Target, a type II toxin-antitoxin system RelE/ParE family toxin from Selenomonas: MRYRLIVPAYVEAQIDACIAYIVQTLHNPDAARSVLDELVETYERLSCLPEAAPLCRDAYLRAKNYRIITLPHHHYLLIYRMEERIVYVVGFFHMRENYRDKL

Starting nanobody, numbered sequentially along the chain: EVQLLESGGGLVQAGDSLRLSCAASGRTFSRLAMGWFRQAPGKEREFVAAISSIEGKTYYADSVKGRFTISRDNAKNTVYLQMNSLKPEDTAIYYCAALPVALRSLRQNPELYRYWGQGTQVTVSS

Modelled complex:
């Protein structure tokens, strides 16, 4: 029923860099907290029903069975793959990034 | 959601030790980074200690290094703060807090913590 969610250290570093930018450069701790809240909610959704989100549209990423899920109110997304009862997060990106080149 | 409940506070004399506990309820405890903050009367809430979710790395405010030790027991969903060599300036309400993701550079910023306990009073008399 529930999936094990694995978020590797390098993905946590991507998130940390994003949050640091929002707080330290944009001076907007409220937005940073909101992004973290939505990330927690997204992690719970992935733990319960990871197959509900679509495969990536990019042919290269789709061939790797990578899926994409977006945060509801922020321009960020997670890329992940499923392996048995494990959800493996492979990246956290802004929607405008060329994340294909980074995967 | 996650609920946090502190315990172990009390009145002690300078030089004594206390151990605070923070019990968490919820299904994601092992992924949470945990922290302790404190607030003395008339002062802002300040960072005391934090422990990362995955590697168990620990971080301390300079004022408590060498005296306080943070630890976690994921099987019991509990984080601890062992406070040794207590001083009157350690008098405060101590709050347990949780970050939903591991943050390296911002773990000392209370505005980013999603979940908070109600606090437990520690009073150190001289």
């Amino acid at each position: 029923m529930r999936y094990r969610l694995i978020v590797p250290a390098y993905v946590e570093a991507q998130i940390d860099a994003c949050i640091a930018y929002i707080v330290q450069t944009l001076h907007n701790p409220d937005a940073a907290r909101s992004v973290l809240d939505e990330l927690v909610e997204t992690y719970e959704r992935l733990s319960c029903l990871p197959e509900a989100a679509p495969l990536c549209r990019d042919a290269y990423l789709r061939a790797k069975n990578y899926r994409i899920i977006t945060l509801p109110h922020h321009h960020y997304l997670l890329i992940y793959r499923m392996e048995e009862r494990i959800v493996y997060v492979v990246g956290f990106f802004h929607m405008r990034e060329n994340y294909r080149d980074k995967l | 959601e996650v609920q946090l409940l502190e315990s172990g506070g009390g009145l002690v004399q300078a030089g004594d030790s206390l151990r605070l506990s923070c019990a968490a309820s919820g299904r994601t405890f092992s992924r949470l980074a945990m922290g302790w903050f404190r607030q003395a009367p008339g002062k802002e809430r300040e960072f005391v200690a934090a422990i990362s979710s995955i590697e168990g790395k620990t971080y301390y405010a300079d004022s408590v290094k060498g005296r306080f030790t943070i630890s976690r027991d994921n099987a019991k969903n509990t984080v601890y703060l062992q406070m040794n060599s207590l001083k009157p300036e350690d008098t405060a309400i101590y709050y347990c807090a949780a970050l939903p993701v591991a943050l390296r550079s911002l773990r000392q910023n209370p505005e980013l913590y999603r979940y908070w306990g109600q606090g437990t009073q520690v009073t150190v008399s001289s």

All structures and binding outcomes here were predicted by computer, not measured.

The first mutant, p.Leu106Arg + p.Arg114His, ranked lower than its parent, the starting nanobody. In the parent's CDR3, Leu106 lay against target Ile19 and Ala20, and Arg114 formed a salt bridge with target Asp37. The mutant could not be placed reliably, but a charge beside a nonpolar patch and the loss of an ion pair were both plausible costs.

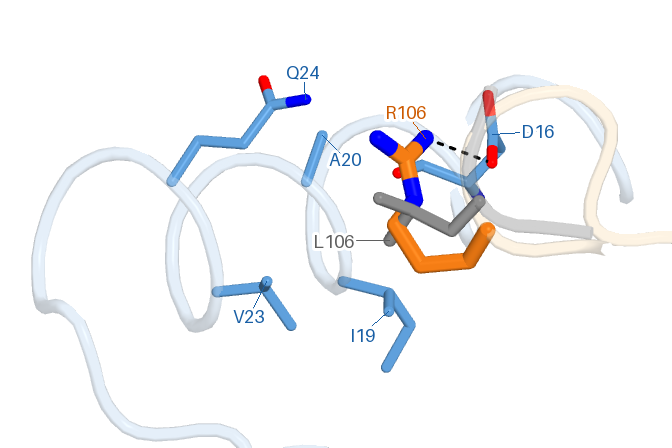
Binder p.Leu106Arg, with the old side chain gray, the new one orange, and target residues including Ile19, Ala20 and Val23 blue. These views use one predicted model apiece and draw its polar contacts as dashes; the text follows the consensus of the predictions, so the two can differ.

Mutant p.Val101Ile + p.Leu112Phe ranked higher and became the parent. In CDR3, Ile101 kept valine's contacts with target Leu36, Leu39 and Tyr43 and added Val40. Phe112 extended leucine's reach from target Val23 and Leu36 to Pro29, Ala32 and Arg33. Binder Glu111 gained a salt bridge to target Arg33, while binder Arg31 lost one to target Glu44. The larger hydrophobic side chains probably covered the helical surface better, though neither was tested alone.

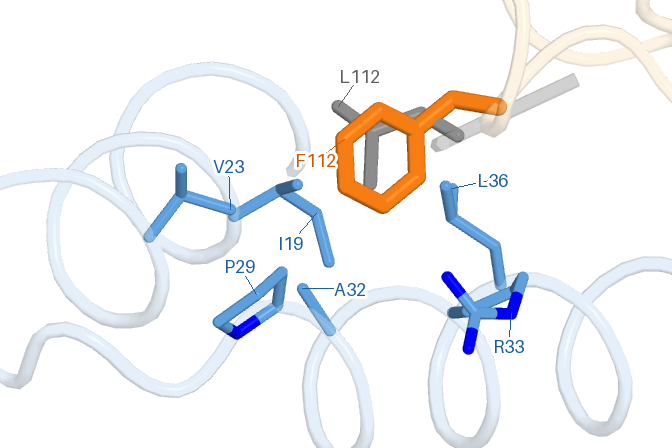
Binder p.Leu112Phe among target Val23, Pro29, Ala32, Arg33 and Leu36.

With p.Arg27Leu + p.Leu103Tyr + p.Ser105Ala, the design ranked far lower, and no dependable complex emerged. Arg27 in CDR1 had lacked a steady partner, but in CDR3, Leu103 had rested on target Asp16, Ile19 and Leu36, and Ser105 had hydrogen-bonded to Asp16 through both backbone and side chain. Tyrosine may have been too bulky, and alanine lacked the bonding hydroxyl.

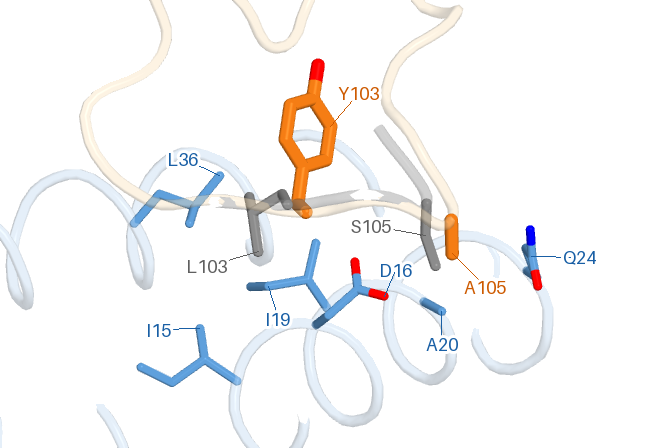
Binder p.Leu103Tyr + p.Ser105Ala with target Asp16, Ile19 and Leu36.

The pair p.Ile54Phe + p.Ser105Ala ranked below the parent. Ile54 in CDR2 had touched target Glu12, and the mutant's binding mode was uncertain. Removing the serine hydroxyl that bonded to target Asp16 was again a suspect, but its effect could not be separated from that of the larger ring in CDR2.

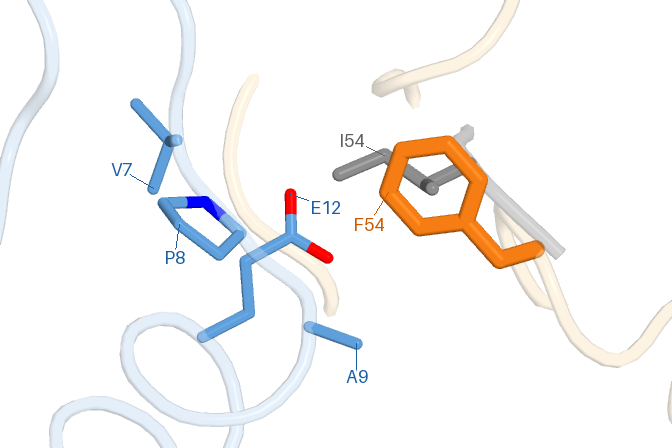
Binder p.Ile54Phe near target Pro8, Ala9 and Glu12.

Combining p.Pro100Thr + p.Arg114Tyr gave a much lower rank. Both original CDR3 residues had contacted target Val40, and Arg114 had also paired with target Asp37. Threonine may have loosened a loop that proline held in shape, although without a trustworthy structure the drop could not be assigned to either mutation.

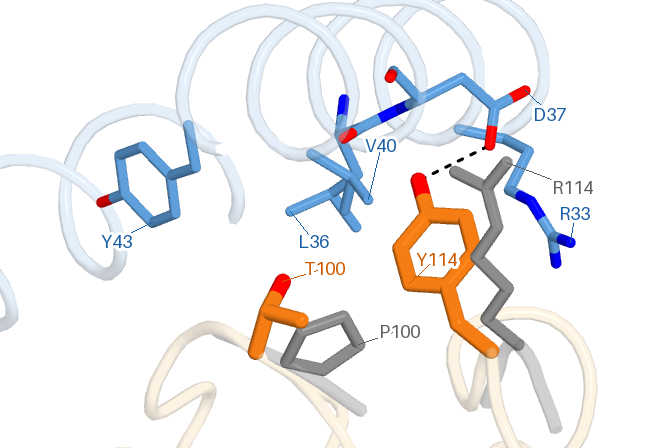
Binder p.Pro100Thr + p.Arg114Tyr with target Leu36, Asp37 and Val40.

Mutant p.Ile101Val + p.Ala102Lys ranked lower. Back at valine, binder position 101 held on to target Leu36 and Leu39 but no longer reached Val40 or Tyr43. Lys102 lay along target Glu12, which alanine had only grazed, yet made no salt bridge. That added contact apparently did not make up for the lost hydrophobic packing.

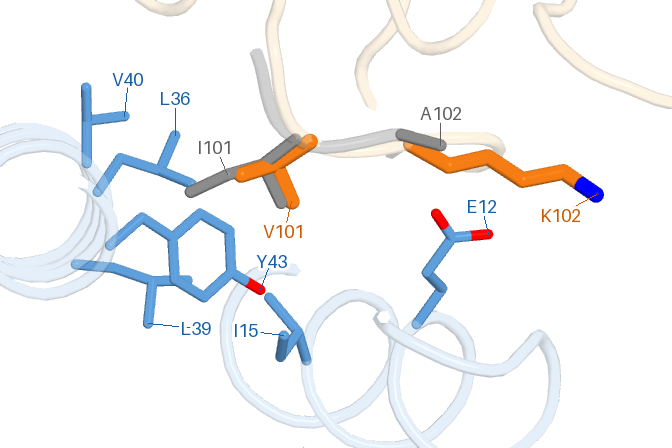
Binder p.Ile101Val + p.Ala102Lys with target Glu12, Leu39, Val40 and Tyr43.

The rank fell steeply with p.Arg114Ser + p.Tyr115Val. At this end of CDR3, Arg114 had bridged to target Asp37 and leaned on Val40, which binder Tyr115 only brushed. The mutant had no well-defined position on the target. Serine was perhaps too short to replace arginine's contacts, and the tyrosine may have supported the loop itself.

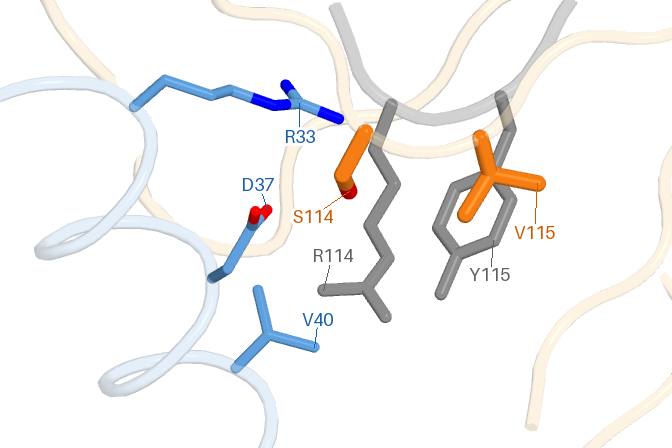
Binder p.Arg114Ser + p.Tyr115Val beside target Arg33, Asp37 and Val40.

Mutant p.Ile54His + p.Leu103Lys also ranked far lower. It replaced the CDR2 isoleucine next to target Glu12 and the CDR3 leucine on target Asp16, Ile19 and Leu36. Although lysine could in principle have paired with the aspartate, its charge probably suited the two nonpolar neighbours poorly. The modelled complex was too uncertain to confirm this.

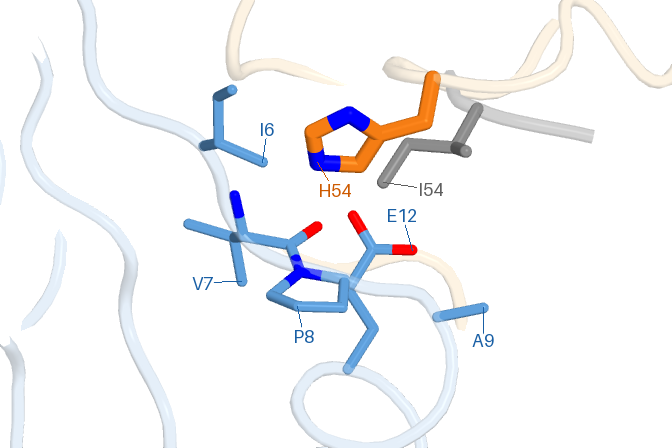
Binder p.Ile54His near target Val7, Pro8, Ala9 and Glu12.

The triple mutant p.Arg27Asn + p.Ser53Glu + p.Phe112Leu ranked about level with the parent, which was retained. Binder position 27 had no steady contact either way, and Glu53 in CDR2 lost serine's faint touch on target Glu12. Leu112 kept only target Val23 from phenylalanine's broad patch. Binder Glu111 lost its salt bridge to target Arg33, while binder Leu106 regained target Ala20. The contacts did not explain why these losses cost so little.

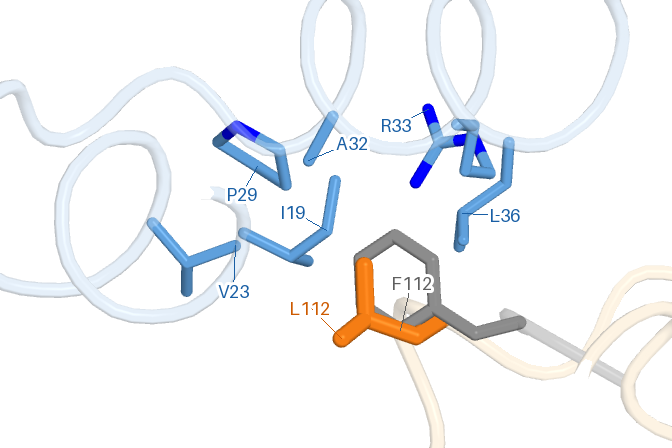
Binder p.Phe112Leu with target Val23, Pro29, Arg33 and Leu36.

Introducing p.Arg104Leu + p.Ser105Ile lowered the rank. Both CDR3 positions had made backbone hydrogen bonds to target Asp16, reinforced by the serine hydroxyl. No reliable arrangement was found for the mutant, but isoleucine could not supply that side-chain bond, and the nonpolar pair may have been a poor match for the carboxylate.

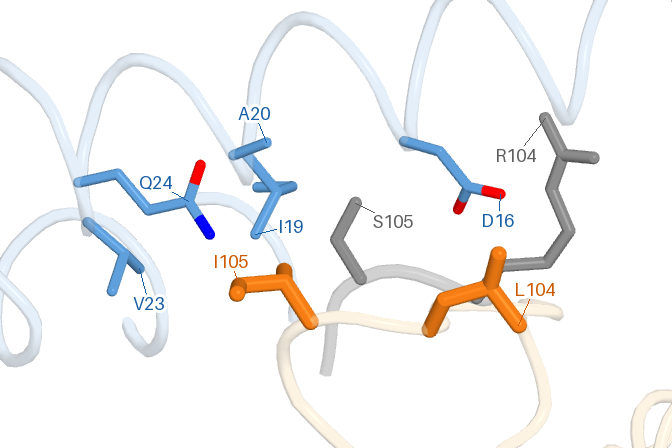
Binder p.Arg104Leu + p.Ser105Ile with target Asp16, Ile19 and Ala20.

Mutant p.Ser52Ile + p.Arg114Tyr ranked far higher and took over as the parent. Position 52 in CDR2 had no lasting target contact before or after. Tyr114 traded arginine's salt bridge for packing against target Asp37 and hydrogen bonds to both its side chain and backbone. This made tyrosine the likelier contributor, though an indirect effect of binder Ile52 remained possible. It also cast suspicion on p.Pro100Thr in the earlier mutant that carried the same tyrosine.

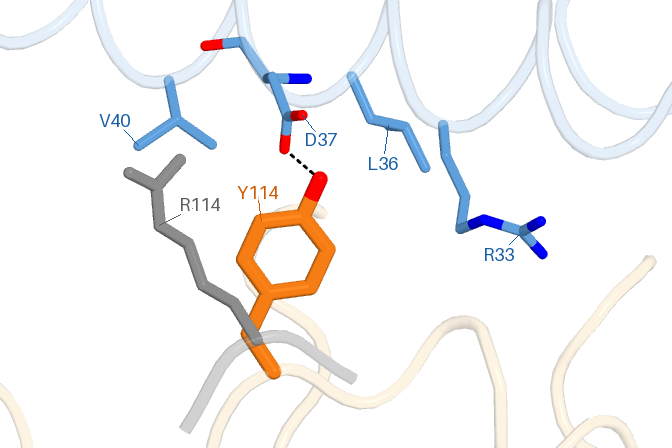
Binder p.Arg114Tyr beside target Arg33, Asp37 and Val40.

Against this parent, p.Ala102Gln + p.Ser105Trp ranked lower. Gln102 made fuller contact with target Glu12 than alanine had, and Trp105 preserved the hydrogen bonds to target Asp16 while pressing against Asp16 and Ala20. The contacts gave no clear reason for the decline; the bulkier side chains may have strained the loop.

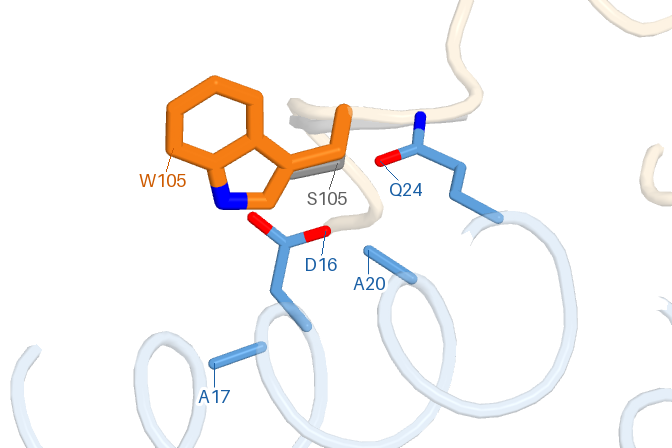
Binder p.Ser105Trp with target Asp16, Ala17, Ala20 and Gln24.

Mutant p.Arg27Lys + p.Ser105Thr + p.Tyr114Glu ranked far below the parent. Lys27, like the arginine before it, put a positive charge near target Arg2, and Thr105 kept the bonds to target Asp16 while adding Ala20. Glu114 formed a salt bridge with target Arg33, but set a negative charge beside target Asp37, where tyrosine had hydrogen-bonded. That repulsion seemed the most likely cause.

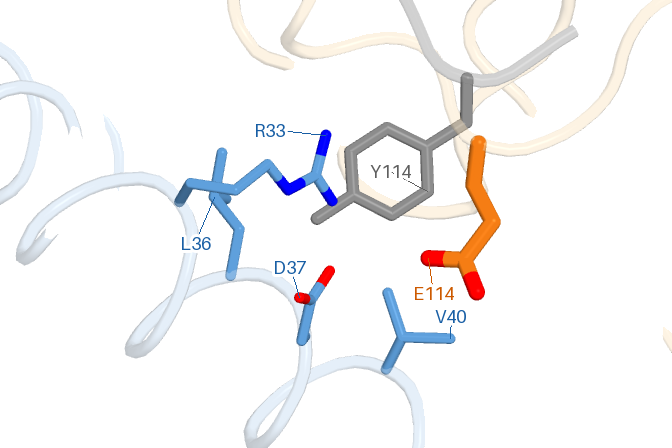
Binder p.Tyr114Glu with target Arg33 and Asp37.

A lower rank followed p.Arg27Asp + p.Tyr114Asn. Asp27 turned the like-charge approach to target Arg2 into a salt bridge. Asn114 hydrogen-bonded to target Arg33, as did the backbone of binder Phe112, but tyrosine's hold on target Asp37 was gone. The new polar contacts appeared to be worth less than the ones they replaced.

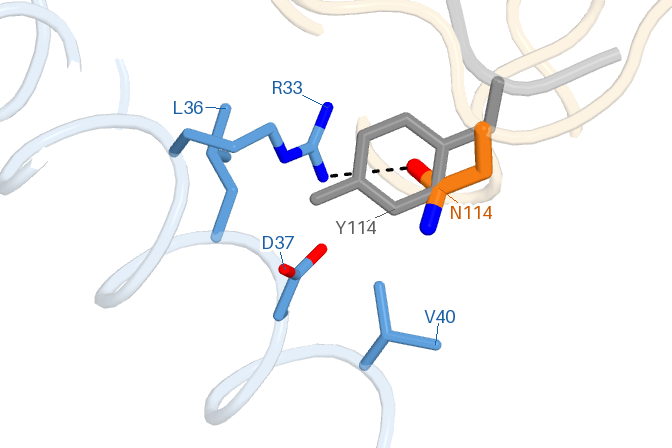
Binder p.Tyr114Asn with target Arg33, Leu36 and Asp37.

With p.Leu103Ile + p.Phe112Leu, the design ranked much lower. Ile103 still met target Ile19 and Leu36, but Leu112 only skimmed Leu36, giving up the rest of phenylalanine's patch. Binder Arg104 also lost its backbone bond to target Asp16. Since p.Phe112Leu had been tolerated in an earlier combination, the branching of Ile103 close to the backbone, or the different parent, may have contributed.

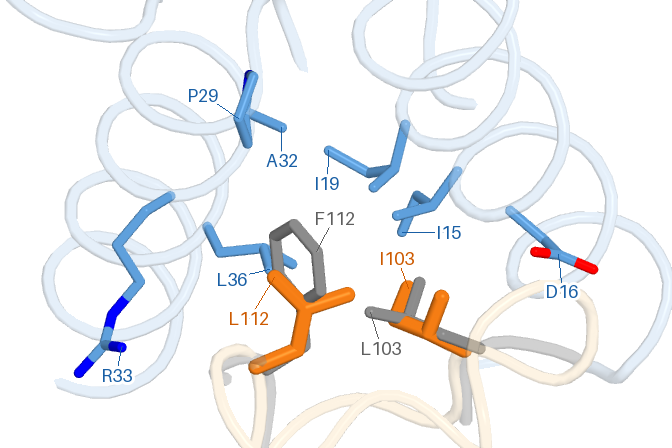
Binder p.Leu103Ile + p.Phe112Leu with target Asp16, Ile19, Arg33 and Leu36.

Mutant p.Ala102Pro + p.Arg104Pro ranked higher, and both mutations were carried forward. Pro102 settled against target Glu12, which alanine had scarcely reached, and Pro104 replaced a backbone hydrogen bond to target Asp16 with packing. Nearby contacts shifted: binder Leu103 left target Ile19 and Leu36 for Ile15, binder Pro100 gained target Leu36, binder Ser105 gained target Ala20, and binder Leu106 lost target Val23. Because proline restricts the backbone, the pair may have held CDR3 in a shape suited to the helices.

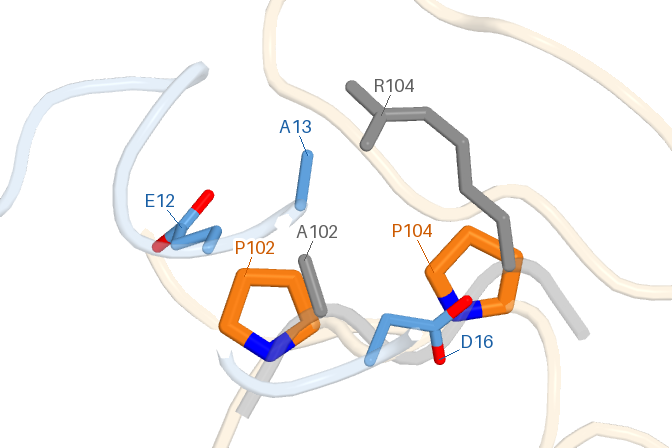
Binder p.Ala102Pro + p.Arg104Pro with target Glu12, Ala13 and Asp16.

The combination p.Arg31Asn + p.Ile54Ser + p.Asn109Tyr ranked above that parent and was kept. Asn31 in CDR1 lost arginine's marginal contact with target Leu5, and Ser54 in CDR2 just reached target Glu12, where isoleucine by then had no steady contact. In CDR3, Tyr109 lay against target Val23, whereas asparagine had had no stable partner. Covering that nonpolar residue was a reasonable explanation, though the mutation was not isolated.

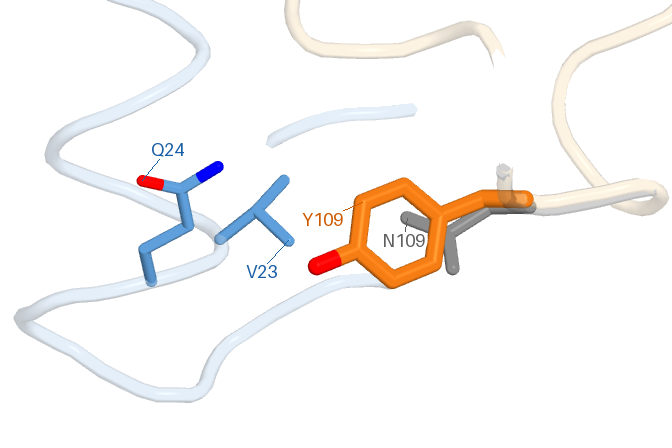
Binder p.Asn109Tyr beside target Val23 and Gln24.

This mutant was the best overall and ranked far higher than the start, with a confidently predicted interface. It carried p.Arg31Asn + p.Ser52Ile + p.Ile54Ser + p.Val101Ile + p.Ala102Pro + p.Arg104Pro + p.Asn109Tyr + p.Leu112Phe + p.Arg114Tyr.

Final nanobody: EVQLLESGGGLVQAGDSLRLSCAASGRTFSNLAMGWFRQAPGKEREFVAAIISSEGKTYYADSVKGRFTISRDNAKNTVYLQMNSLKPEDTAIYYCAALPIPLPSLRQYPEFYYYWGQGTQVTVSS

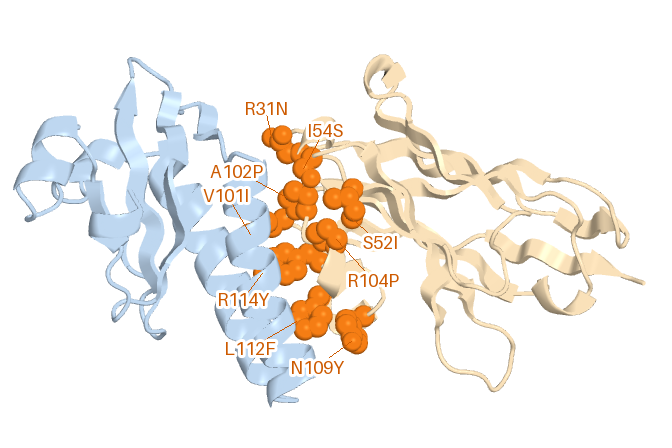
The final complex, with the target pale blue, the binder pale orange, and side chains that differ from the start as orange spheres.

The predictions favored a binder whose CDR3 carried the interface, laying hydrophobic side chains across the target's helices. Binder Pro100 and Ile101 covered the patch formed by target Leu36, Leu39, Val40 and Tyr43, and leucines at binder positions 103 and 106 met target Ile15 and Ile19. Aromatic rings at binder positions 109 and 112 shared target Val23, with Phe112 extending to Pro29, Ala32, Arg33 and Leu36. Neutral hydrogen-bond donors suited the target's aspartates: a small serine at 105 for Asp16 and a tyrosine at 114 for Asp37. Prolines at binder positions 102 and 104 were favored as a pair, and the backbone of binder Glu111 bonded to target Arg33.

The predictions went against mutants with a positive charge at binder position 103 or 106, an acidic or short side chain at 114, or a replacement for Pro100, Leu103 or Ser105. Each of these came with other mutations, so the individual preferences remained inferences. Extra contacts and new salt bridges did not by themselves ensure better predicted binding, particularly when the hold on target Asp37 was given up.